Researcher: The target is a NUDIX hydrolase, with this sequence: MDEGIILIKRKNPPEGWALPGGFVDYGESLEGAAIREAKEETGLNVKLIRQFHTYSEPTRDPRTHTISTVFIAKAEGETKAGDDAKEVGVFNKDNLPDQIAFDHRDILKDYFSGRY

The starting binder is: QKPYPPGYRFKPGDQPVVNALVQVNIPVEALVAGRMSDDELRRLYAQFGSRSADRAVRSILEPLRRARQ

In silico complex, binder last:
Amino acid sequence: MDEGIILIKRKNPPEGWALPGGFVDYGESLEGAAIREAKEETGLNVKLIRQFHTYSEPTRDPRTHTISTVFIAKAEGETKAGDDAKEVGVFNKDNLPDQIAFDHRDILKDYFSGRY
Amino acid sequence: QKPYPPGYRFKPGDQPVVNALVQVNIPVEALVAGRMSDDELRRLYAQFGSRSADRAVRSILEPLRRARQ
């Protein structure tokens, strides 16, 4: 619980830091999408530990109506960074960035408090 | 297994072992895509960039429409 958690810095609106992730593709499981998107955004391989919670408030994503399933995972491997790579940082509950996109601040609060 | 200072930004070649929360989005409009044209879906997703719009049509909408025929 005192270990930090990775966030990525978004390149597109809405601006701010966010959980790694993205949209599921047709024919892809949610677990497969989680692994693929984390690798694409961070260069890291994730091992999923469990499904944490699904967030479905209709306005949670100001871009469009989305439902988001969140997984707890351990990430490892050689990260990538550079001109085209997203920034990846590690944060704890006391040092979260000021600007966090979507409903991800609420998700982090739920996680650090052990809500689910 | 080494703790990272709060706010540390990873550099190329770092080999962390670190906790993550990974989110997967399910776009609700794709669940009802048979009620929307390809152009309507492209416009809806265009605010996220042209790749996102094309991906939504190609990866989500077209297979669902094909499967329902």
């Amino acid at each position: 619980m005192d270990e930090g958690i990775i966030l990525i810095k978004r390149k597109n609106p809405p601006e701010g830091w966010a959980l790694p992730g993205g949209f599921v593709d047709y024919g892809e499981s949610l677990e497969g999408a989680a692994i693929r998107e984390a690798k694409e955004e961070t260069g890291l391989n994730v091992k999923l530990i469990r499904q944490f919670h699904t967030y479905s408030e209709p306005t949670r994503d100001p871009r469009t109506h989305t439902i988001s399933t969140v997984f707890i995972a351990k990430a490892e491997g050689e990260t990538k960074a550079g001109d085209d790579a997203k920034e990846v940082g590690v944060f704890n509950k006391d040092n979260l960035p000021d600007q966090i996109a979507f409903d991800h601040r609420d998700i982090l609060k739920d996680y650090f408090s052990g809500r689910y | 297994q080494k703790p990272y200072p709060p706010g540390y930004r990873f550099k190329p070649g770092d080999q962390p072992v670190v906790n993550a929360l990974v989110q997967v989005n399910i776009p609700v409009e794709a669940l009802v895509a048979g009620r929307m044209s390809d152009d309507e879906l492209r416009r809806l997703y265009a605010q996220f960039g042209s790749r996102s719009a094309d991906r939504a049509v190609r990866s989500i909408l077209e297979p669902l429409r094909r499967a329902r025929q």

Modeller: All structures and effects on binding here are computed, reflecting how a prediction model judges the interface rather than any measurement.

Researcher: What does p.Asn19Arg do in the binder's strand?

Modeller: It ranks lower, so the starting binder remains the parent sequence. Asn19 hydrogen-bonds to the target's Glu3 and Lys74 and pairs with the backbone of Ile6. The arginine design has no reliable placement, so its contacts cannot explain the drop.

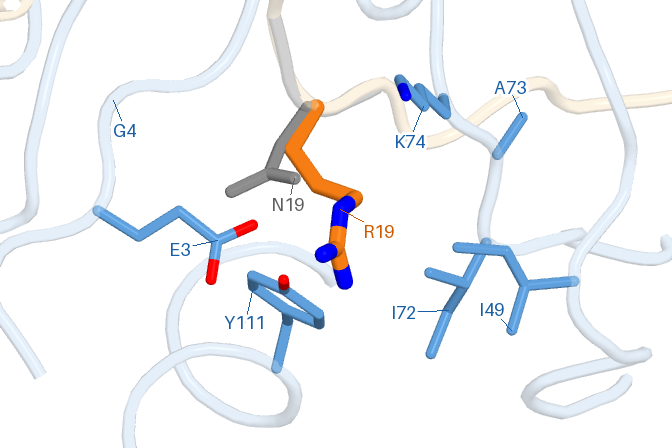
The p.Asn19Arg site near target Glu3, Ile49 and Lys74, with the old side chain gray, the new one orange and target residues blue. Each close-up shows one of several predicted models, with close polar atoms joined by dashes; some don't hold up in repeat predictions, and the text doesn't count them.

Researcher: And p.Tyr8His/p.Gln23Ser?

Modeller: Predicted binding is weaker. Loop residue Tyr8 pairs with the backbone of the target's Val90, while Gln23, in the strand, lies against target Leu19, Gly21 and His104. The new complex is too uncertain to read, and neither replacement can be singled out.

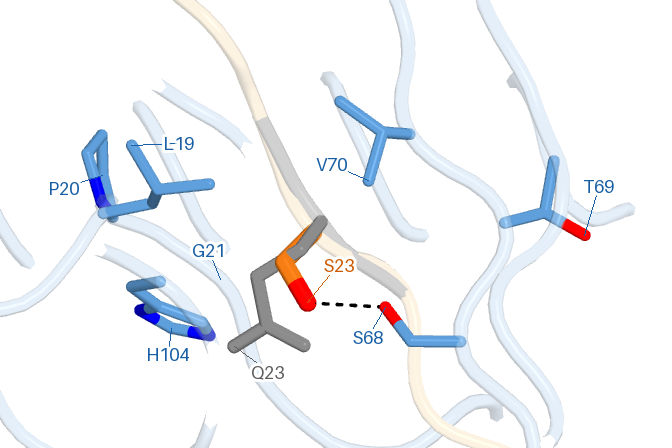
The p.Gln23Ser site with target Leu19, Ser68 and His104.

Researcher: What about p.Gln15Arg, in the loop before the strand?

Modeller: The ranking is essentially unchanged. Gln15 rests against the target's Glu78, and arginine adds a salt bridge to it, but binder Asn19 loses its hydrogen bond to target Glu3. These may offset each other, and the parent sequence stays.

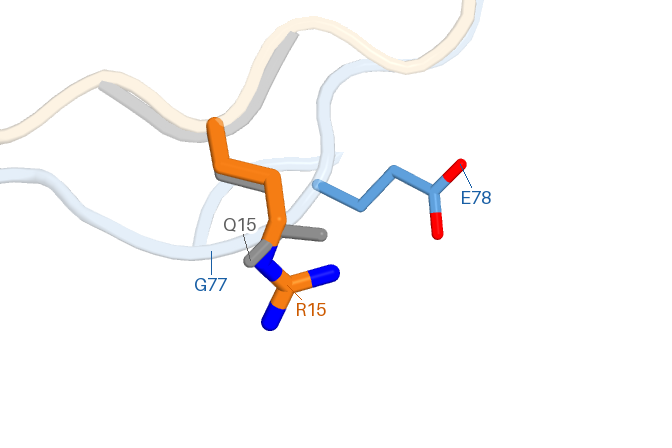
The p.Gln15Arg site with target Gly77 and Glu78.

Researcher: How does p.Pro12Asn/p.Phe48Asp fare?

Modeller: It ranks about level and is not kept. In the loop, Pro12 touches the target's Ala81, whereas asparagine hydrogen-bonds to that backbone and touches Lys80. In the second helix, Phe48 leans on target Thr64, whereas aspartate meets Phe23 and forms salt bridges with Arg10 and Arg63. Burying polar groups costs them their water, which may cancel the gain.

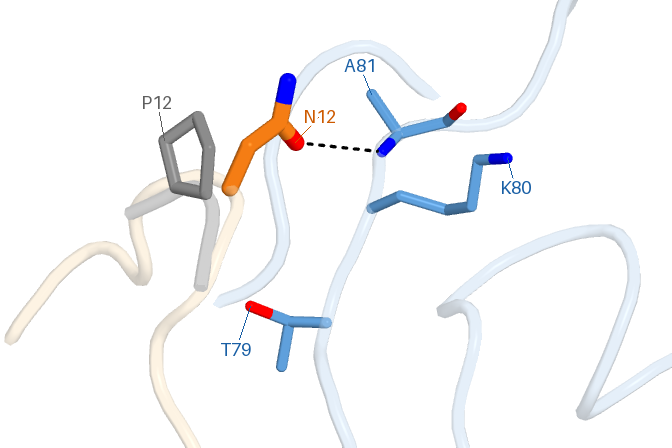
The p.Pro12Asn site with target Thr79, Lys80 and Ala81.

Researcher: And p.Gly34Pro?

Modeller: Predicted binding hardly changes, so the parent sequence stands. Neither residue at this loop position keeps contact with the target, and the stiffer proline appears to be tolerated.

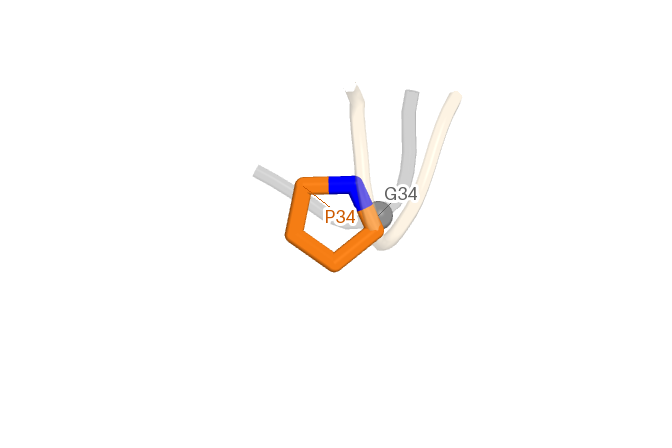
The p.Gly34Pro site, with no target residue close enough to draw.

Researcher: What happens with p.Phe10His/p.Val18Ile?

Modeller: That design ranks lower. Loop residue Phe10 sits against the target's Ile6, Thr79 and Val88, and Val18, in the strand, also meets Ile6. A more polar ring or a larger neighbour could disturb this mostly hydrophobic cluster, but the design cannot be placed dependably enough to tell.

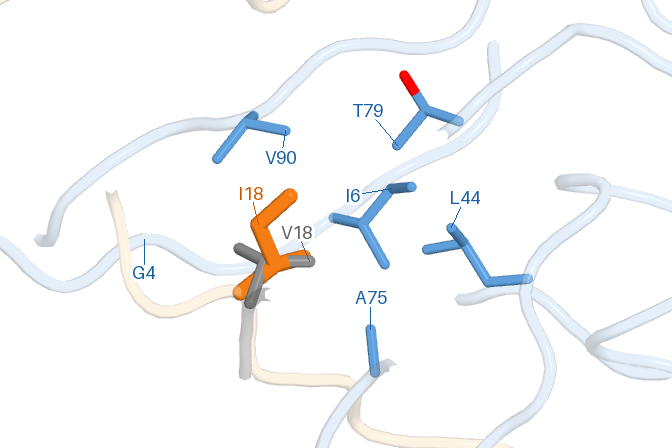
The p.Val18Ile site with target Ile6, Leu44 and Val90.

Researcher: How about p.Val24Met, further along the strand?

Modeller: Weaker binding is predicted. The binder's Val24 nestles among the target's Val24, Leu30, Ala33, Ala34 and Phe71. Methionine is also hydrophobic, but longer and less suited to strands, so it may fit poorly. No trustworthy arrangement emerges to check that.

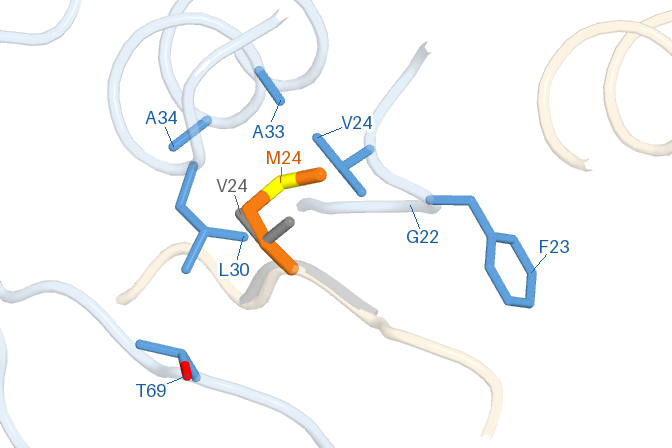
The p.Val24Met site with target Leu30, Ala33 and Ala34.

Researcher: And p.Gln23Ser/p.Pro63Ala?

Modeller: This ranks higher and becomes the parent sequence. Ser23 gives up glutamine's contacts with the target's Gly21 and His104, but keeps Leu19 and the backbone bonds to Pro20 and Gly22. Ala63 touches target Tyr26 as proline does. Serine may sit more easily in the strand, and alanine may steady the third helix, but neither is tested alone. Since p.Gln23Ser ranks lower alongside p.Tyr8His, its companion matters.

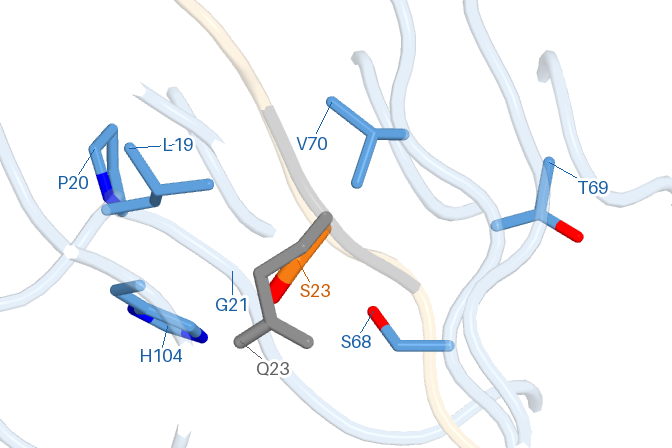
The p.Gln23Ser site with target Leu19, Pro20 and Ser68.

Researcher: What does p.Asn19Arg do on this parent sequence?

Modeller: Here predicted binding is stronger, and the replacement is carried forward. Asparagine's hydrogen bond to the target's Lys74 gives way to a long side chain lying against Glu3, Ile49 and Lys74, with backbone pairing to Gly4 and Ile6 intact. The binder's opening loop also rearranges: Gly7 and Tyr8 release target Val90, Arg9 forms a salt bridge with Glu78, and Phe10 pairs with Gly77. Given its lower rank in the starting binder, arginine's benefit seems to depend on the changes at 23 and 63.

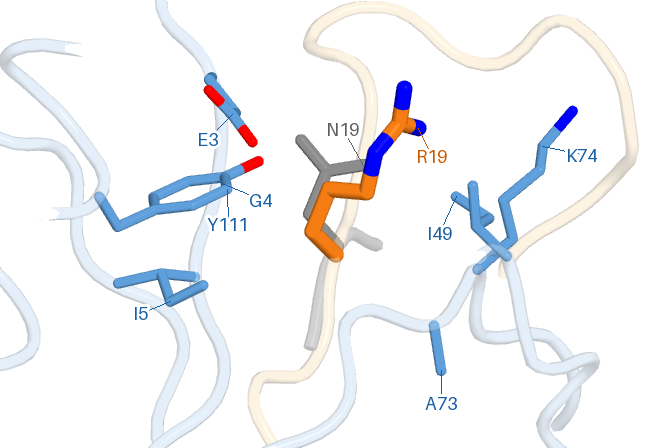
The p.Asn19Arg site with target Glu3, Ile49 and Lys74.

Researcher: What about p.Val18Phe/p.Arg55Gln?

Modeller: It ranks far lower. Where Val18 touches the target's Ile6, phenylalanine also reaches Asp2, Glu3, Gly4 and Val90. In the third helix, Gln55 loses arginine's salt bridges to target Glu37 and Glu40. The binder settles differently, and its Arg9 leaves target Glu78. Crowding, lost charge pairing or both could be responsible.

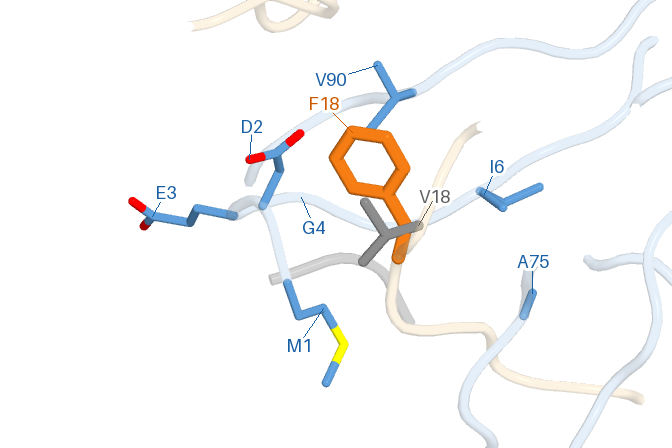
The p.Val18Phe site with target Asp2, Ile6 and Val90.

Researcher: And p.Val17Ile/p.Ile60Leu?

Modeller: There is little difference in rank, and neither is kept. Ile17 retains valine's backbone bond to the target's Gly4, adds one to Asp2 and touches Met1. In the third helix, Leu60 only grazes target Tyr26, like isoleucine. Such conservative swaps probably alter too little to matter.

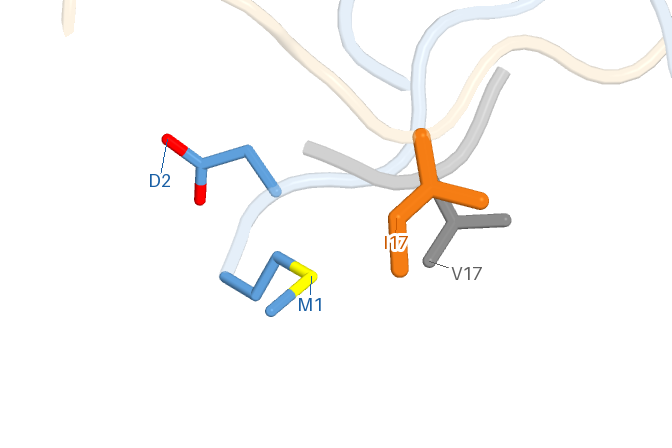
The p.Val17Ile site with target Met1 and Asp2.

Researcher: How does p.Ala56Glu do in that helix?

Modeller: Predicted binding is much weaker. Ala56 brushes the target's Phe23, Val24 and Asp25, whereas glutamate holds no lasting contact and the binder moves, breaking its Arg9 salt bridge to target Glu78. A larger, negative side chain probably cannot sit so close to target Asp25.

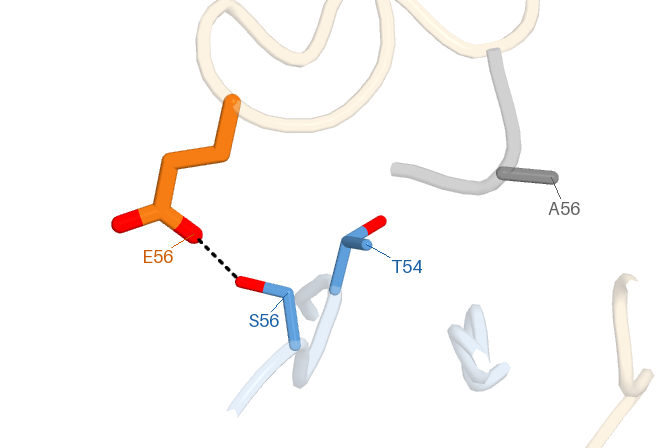
The p.Ala56Glu site with target Thr54 and Ser56, the old binder overlaid on the new pose.

Researcher: And p.Pro16Ala, just before the strand?

Modeller: The design ranks alongside the parent sequence, which stays. Alanine drops proline's contact with the target's Asp2, and binder Phe10 loses its backbone bond to target Gly77. Neither seems essential.

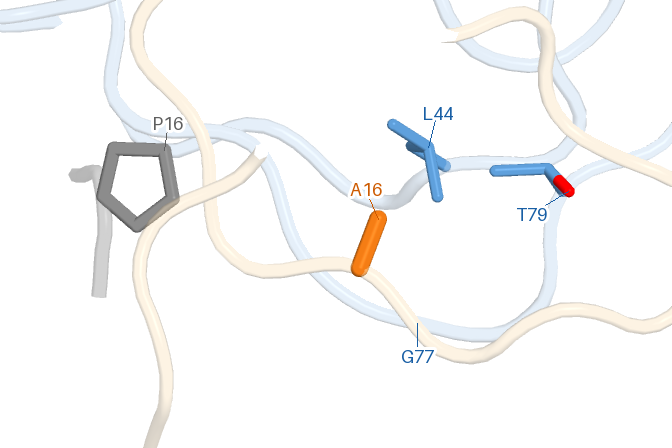
The p.Pro16Ala site with target Leu44, Gly77 and Thr79, the old binder overlaid on the new pose.

Researcher: What about p.Pro27Val, at the strand's other end?

Modeller: It falls far lower in rank. Both residues touch the target's Phe23, and binder Gln47 even gains contact with target Arg63, so the contacts do not explain it. Proline's ring may fix the backbone where the strand leads into the first helix.

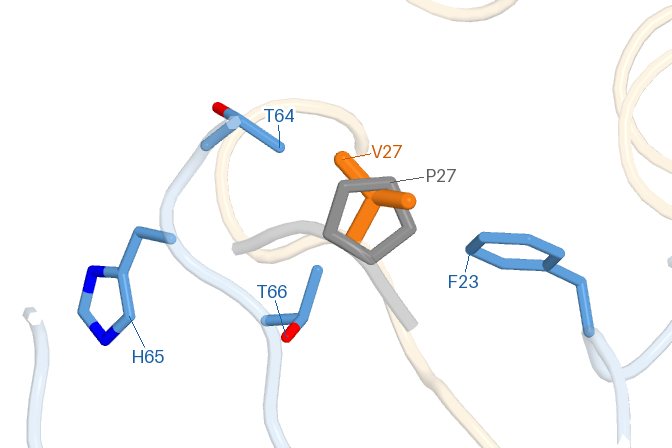
The p.Pro27Val site with target Phe23, Thr64 and His65.

Researcher: And p.Ser23Pro?

Modeller: The prediction is for weaker binding. Proline still touches the target's Leu19 and adds Gly21, but loses the backbone bond to Pro20 and the hydrogen bond serine makes to Ser68 in this parent sequence. Lacking both an amide hydrogen and a hydroxyl, it probably interrupts the pairing.

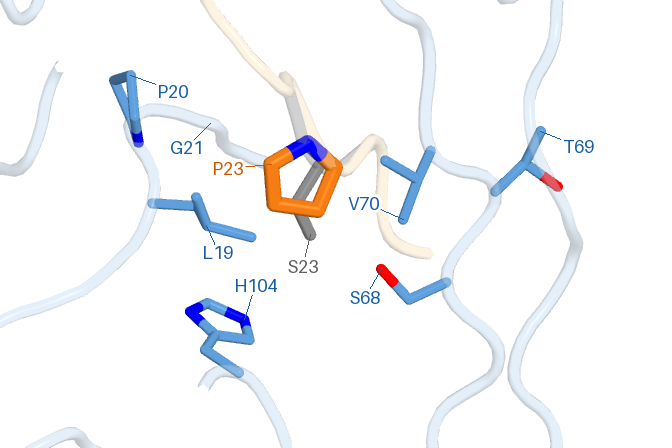
The p.Ser23Pro site with target Leu19, Pro20 and Ser68.

Researcher: How does p.Val22Leu/p.Ala56Gly compare?

Modeller: It ranks much lower. In the strand, Val22 contacts the target's Ala34 and Ala38, and leucine additionally reaches Pro20, Val46 and Ala73. Gly56 loses alanine's light touch on target Phe23, and the binder is repositioned. Leucine may overfill its space, or glycine may loosen the helix, but the two cannot be separated.

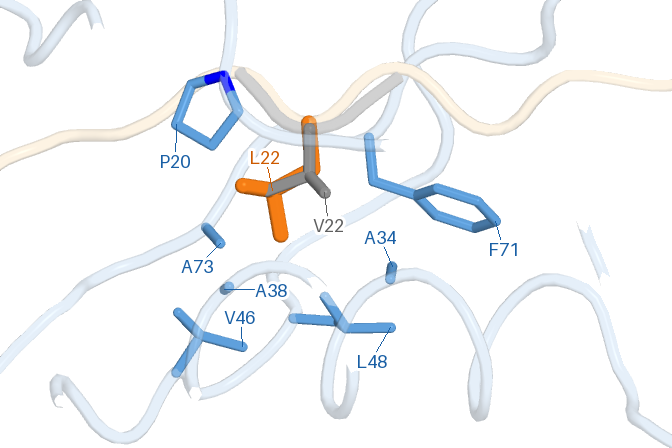
The p.Val22Leu site with target Ala34, Ala38 and Val46.

Researcher: And p.Val32Phe, in the first helix?

Modeller: Stronger binding is predicted, making this the parent sequence. Neither side chain keeps contact with the target. Elsewhere, binder Val17 gains a backbone bond to target Asp2 and Val22 meets Pro20, while Phe10 leaves Thr79. The effect is presumably indirect, perhaps through the binder's own packing.

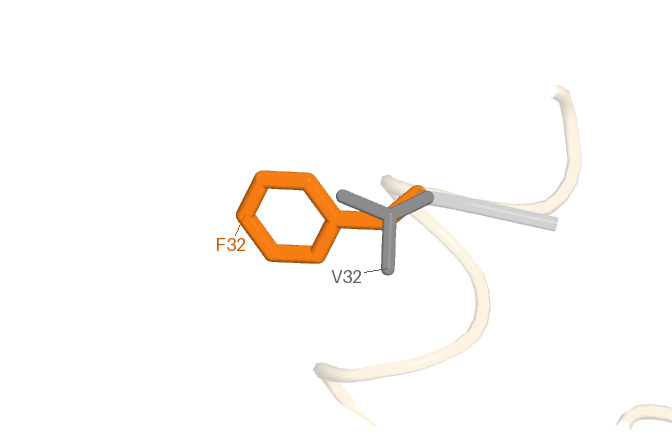
The p.Val32Phe site, with no target residue close enough to draw.

Researcher: What does p.Val17Glu do?

Modeller: The rank barely moves, so it is not kept. Glutamate holds the backbone bond to the target's Gly4 but trades Met1 and Asp2 for contact with Lys74. Binder Arg19 leaves target Glu3 and hydrogen-bonds to Tyr111. With isoleucine also tolerated, position 17 seems to contribute mainly through its backbone.

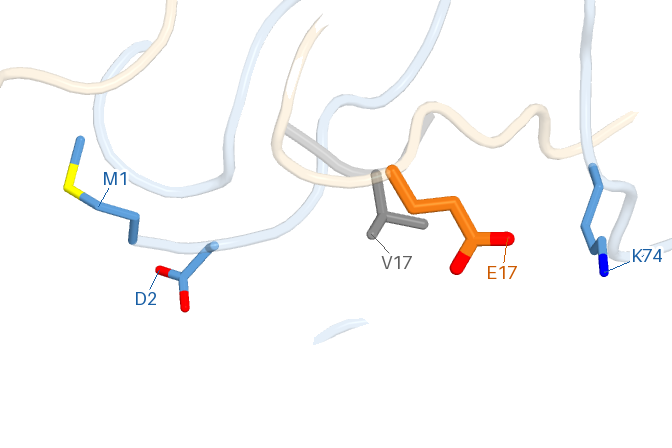
The p.Val17Glu site with target Met1, Asp2 and Lys74.

Researcher: Which design is best overall?

Modeller: The one carrying p.Asn19Arg/p.Gln23Ser/p.Val32Phe/p.Pro63Ala, which ranks far higher than the start and has a confidently predicted interface. Its sequence is: QKPYPPGYRFKPGDQPVVRALVSVNIPVEALFAGRMSDDELRRLYAQFGSRSADRAVRSILEALRRARQ

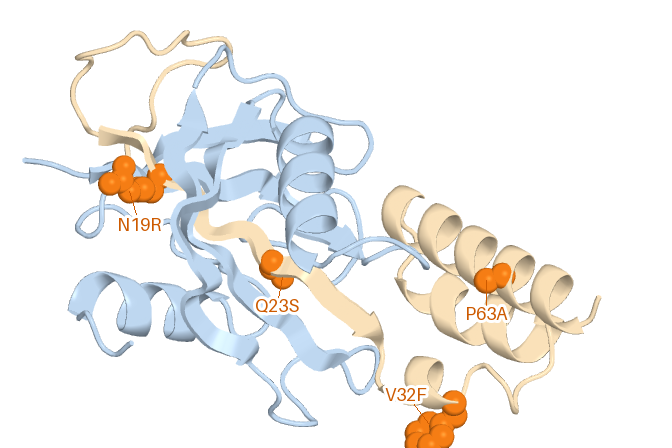
The final complex, with the target pale blue, the binder pale orange and side chains differing from the start as orange spheres.

Researcher: What does this target want from a binder?

Modeller: The predictions favor a strand, binder residues 17 to 27, whose backbone pairs with the target on both sides. Compact valines suit positions 18, 22 and 24, facing target Ile6, Ala38 and Leu30 respectively, while Leu21 fills a hydrophobic patch including target Ile5, Val70 and Tyr111. Binder Ser23 and Asn25 supply small polar groups for target Ser68, and Pro27 ends the strand against Phe23. Arginine is favored at 19, but only with Ser23 and Ala63 present.

Beyond the strand, the preferred design has Phe32 away from the interface, a small alanine at 56, and Arg55 pairing with the target's Glu37 and Glu40, though that arginine is never changed alone. Binder positions 15, 16, 17 and 34 look tolerant.

The predictions argue against methionine at 24, proline at 23, valine at 27 and glutamate at 56. Larger residues at 18 and 22 are also suspect, though they appear only in paired replacements. Extra contacts alone do not earn a higher rank, and preserving the strand's fit and backbone bonds appears to matter more.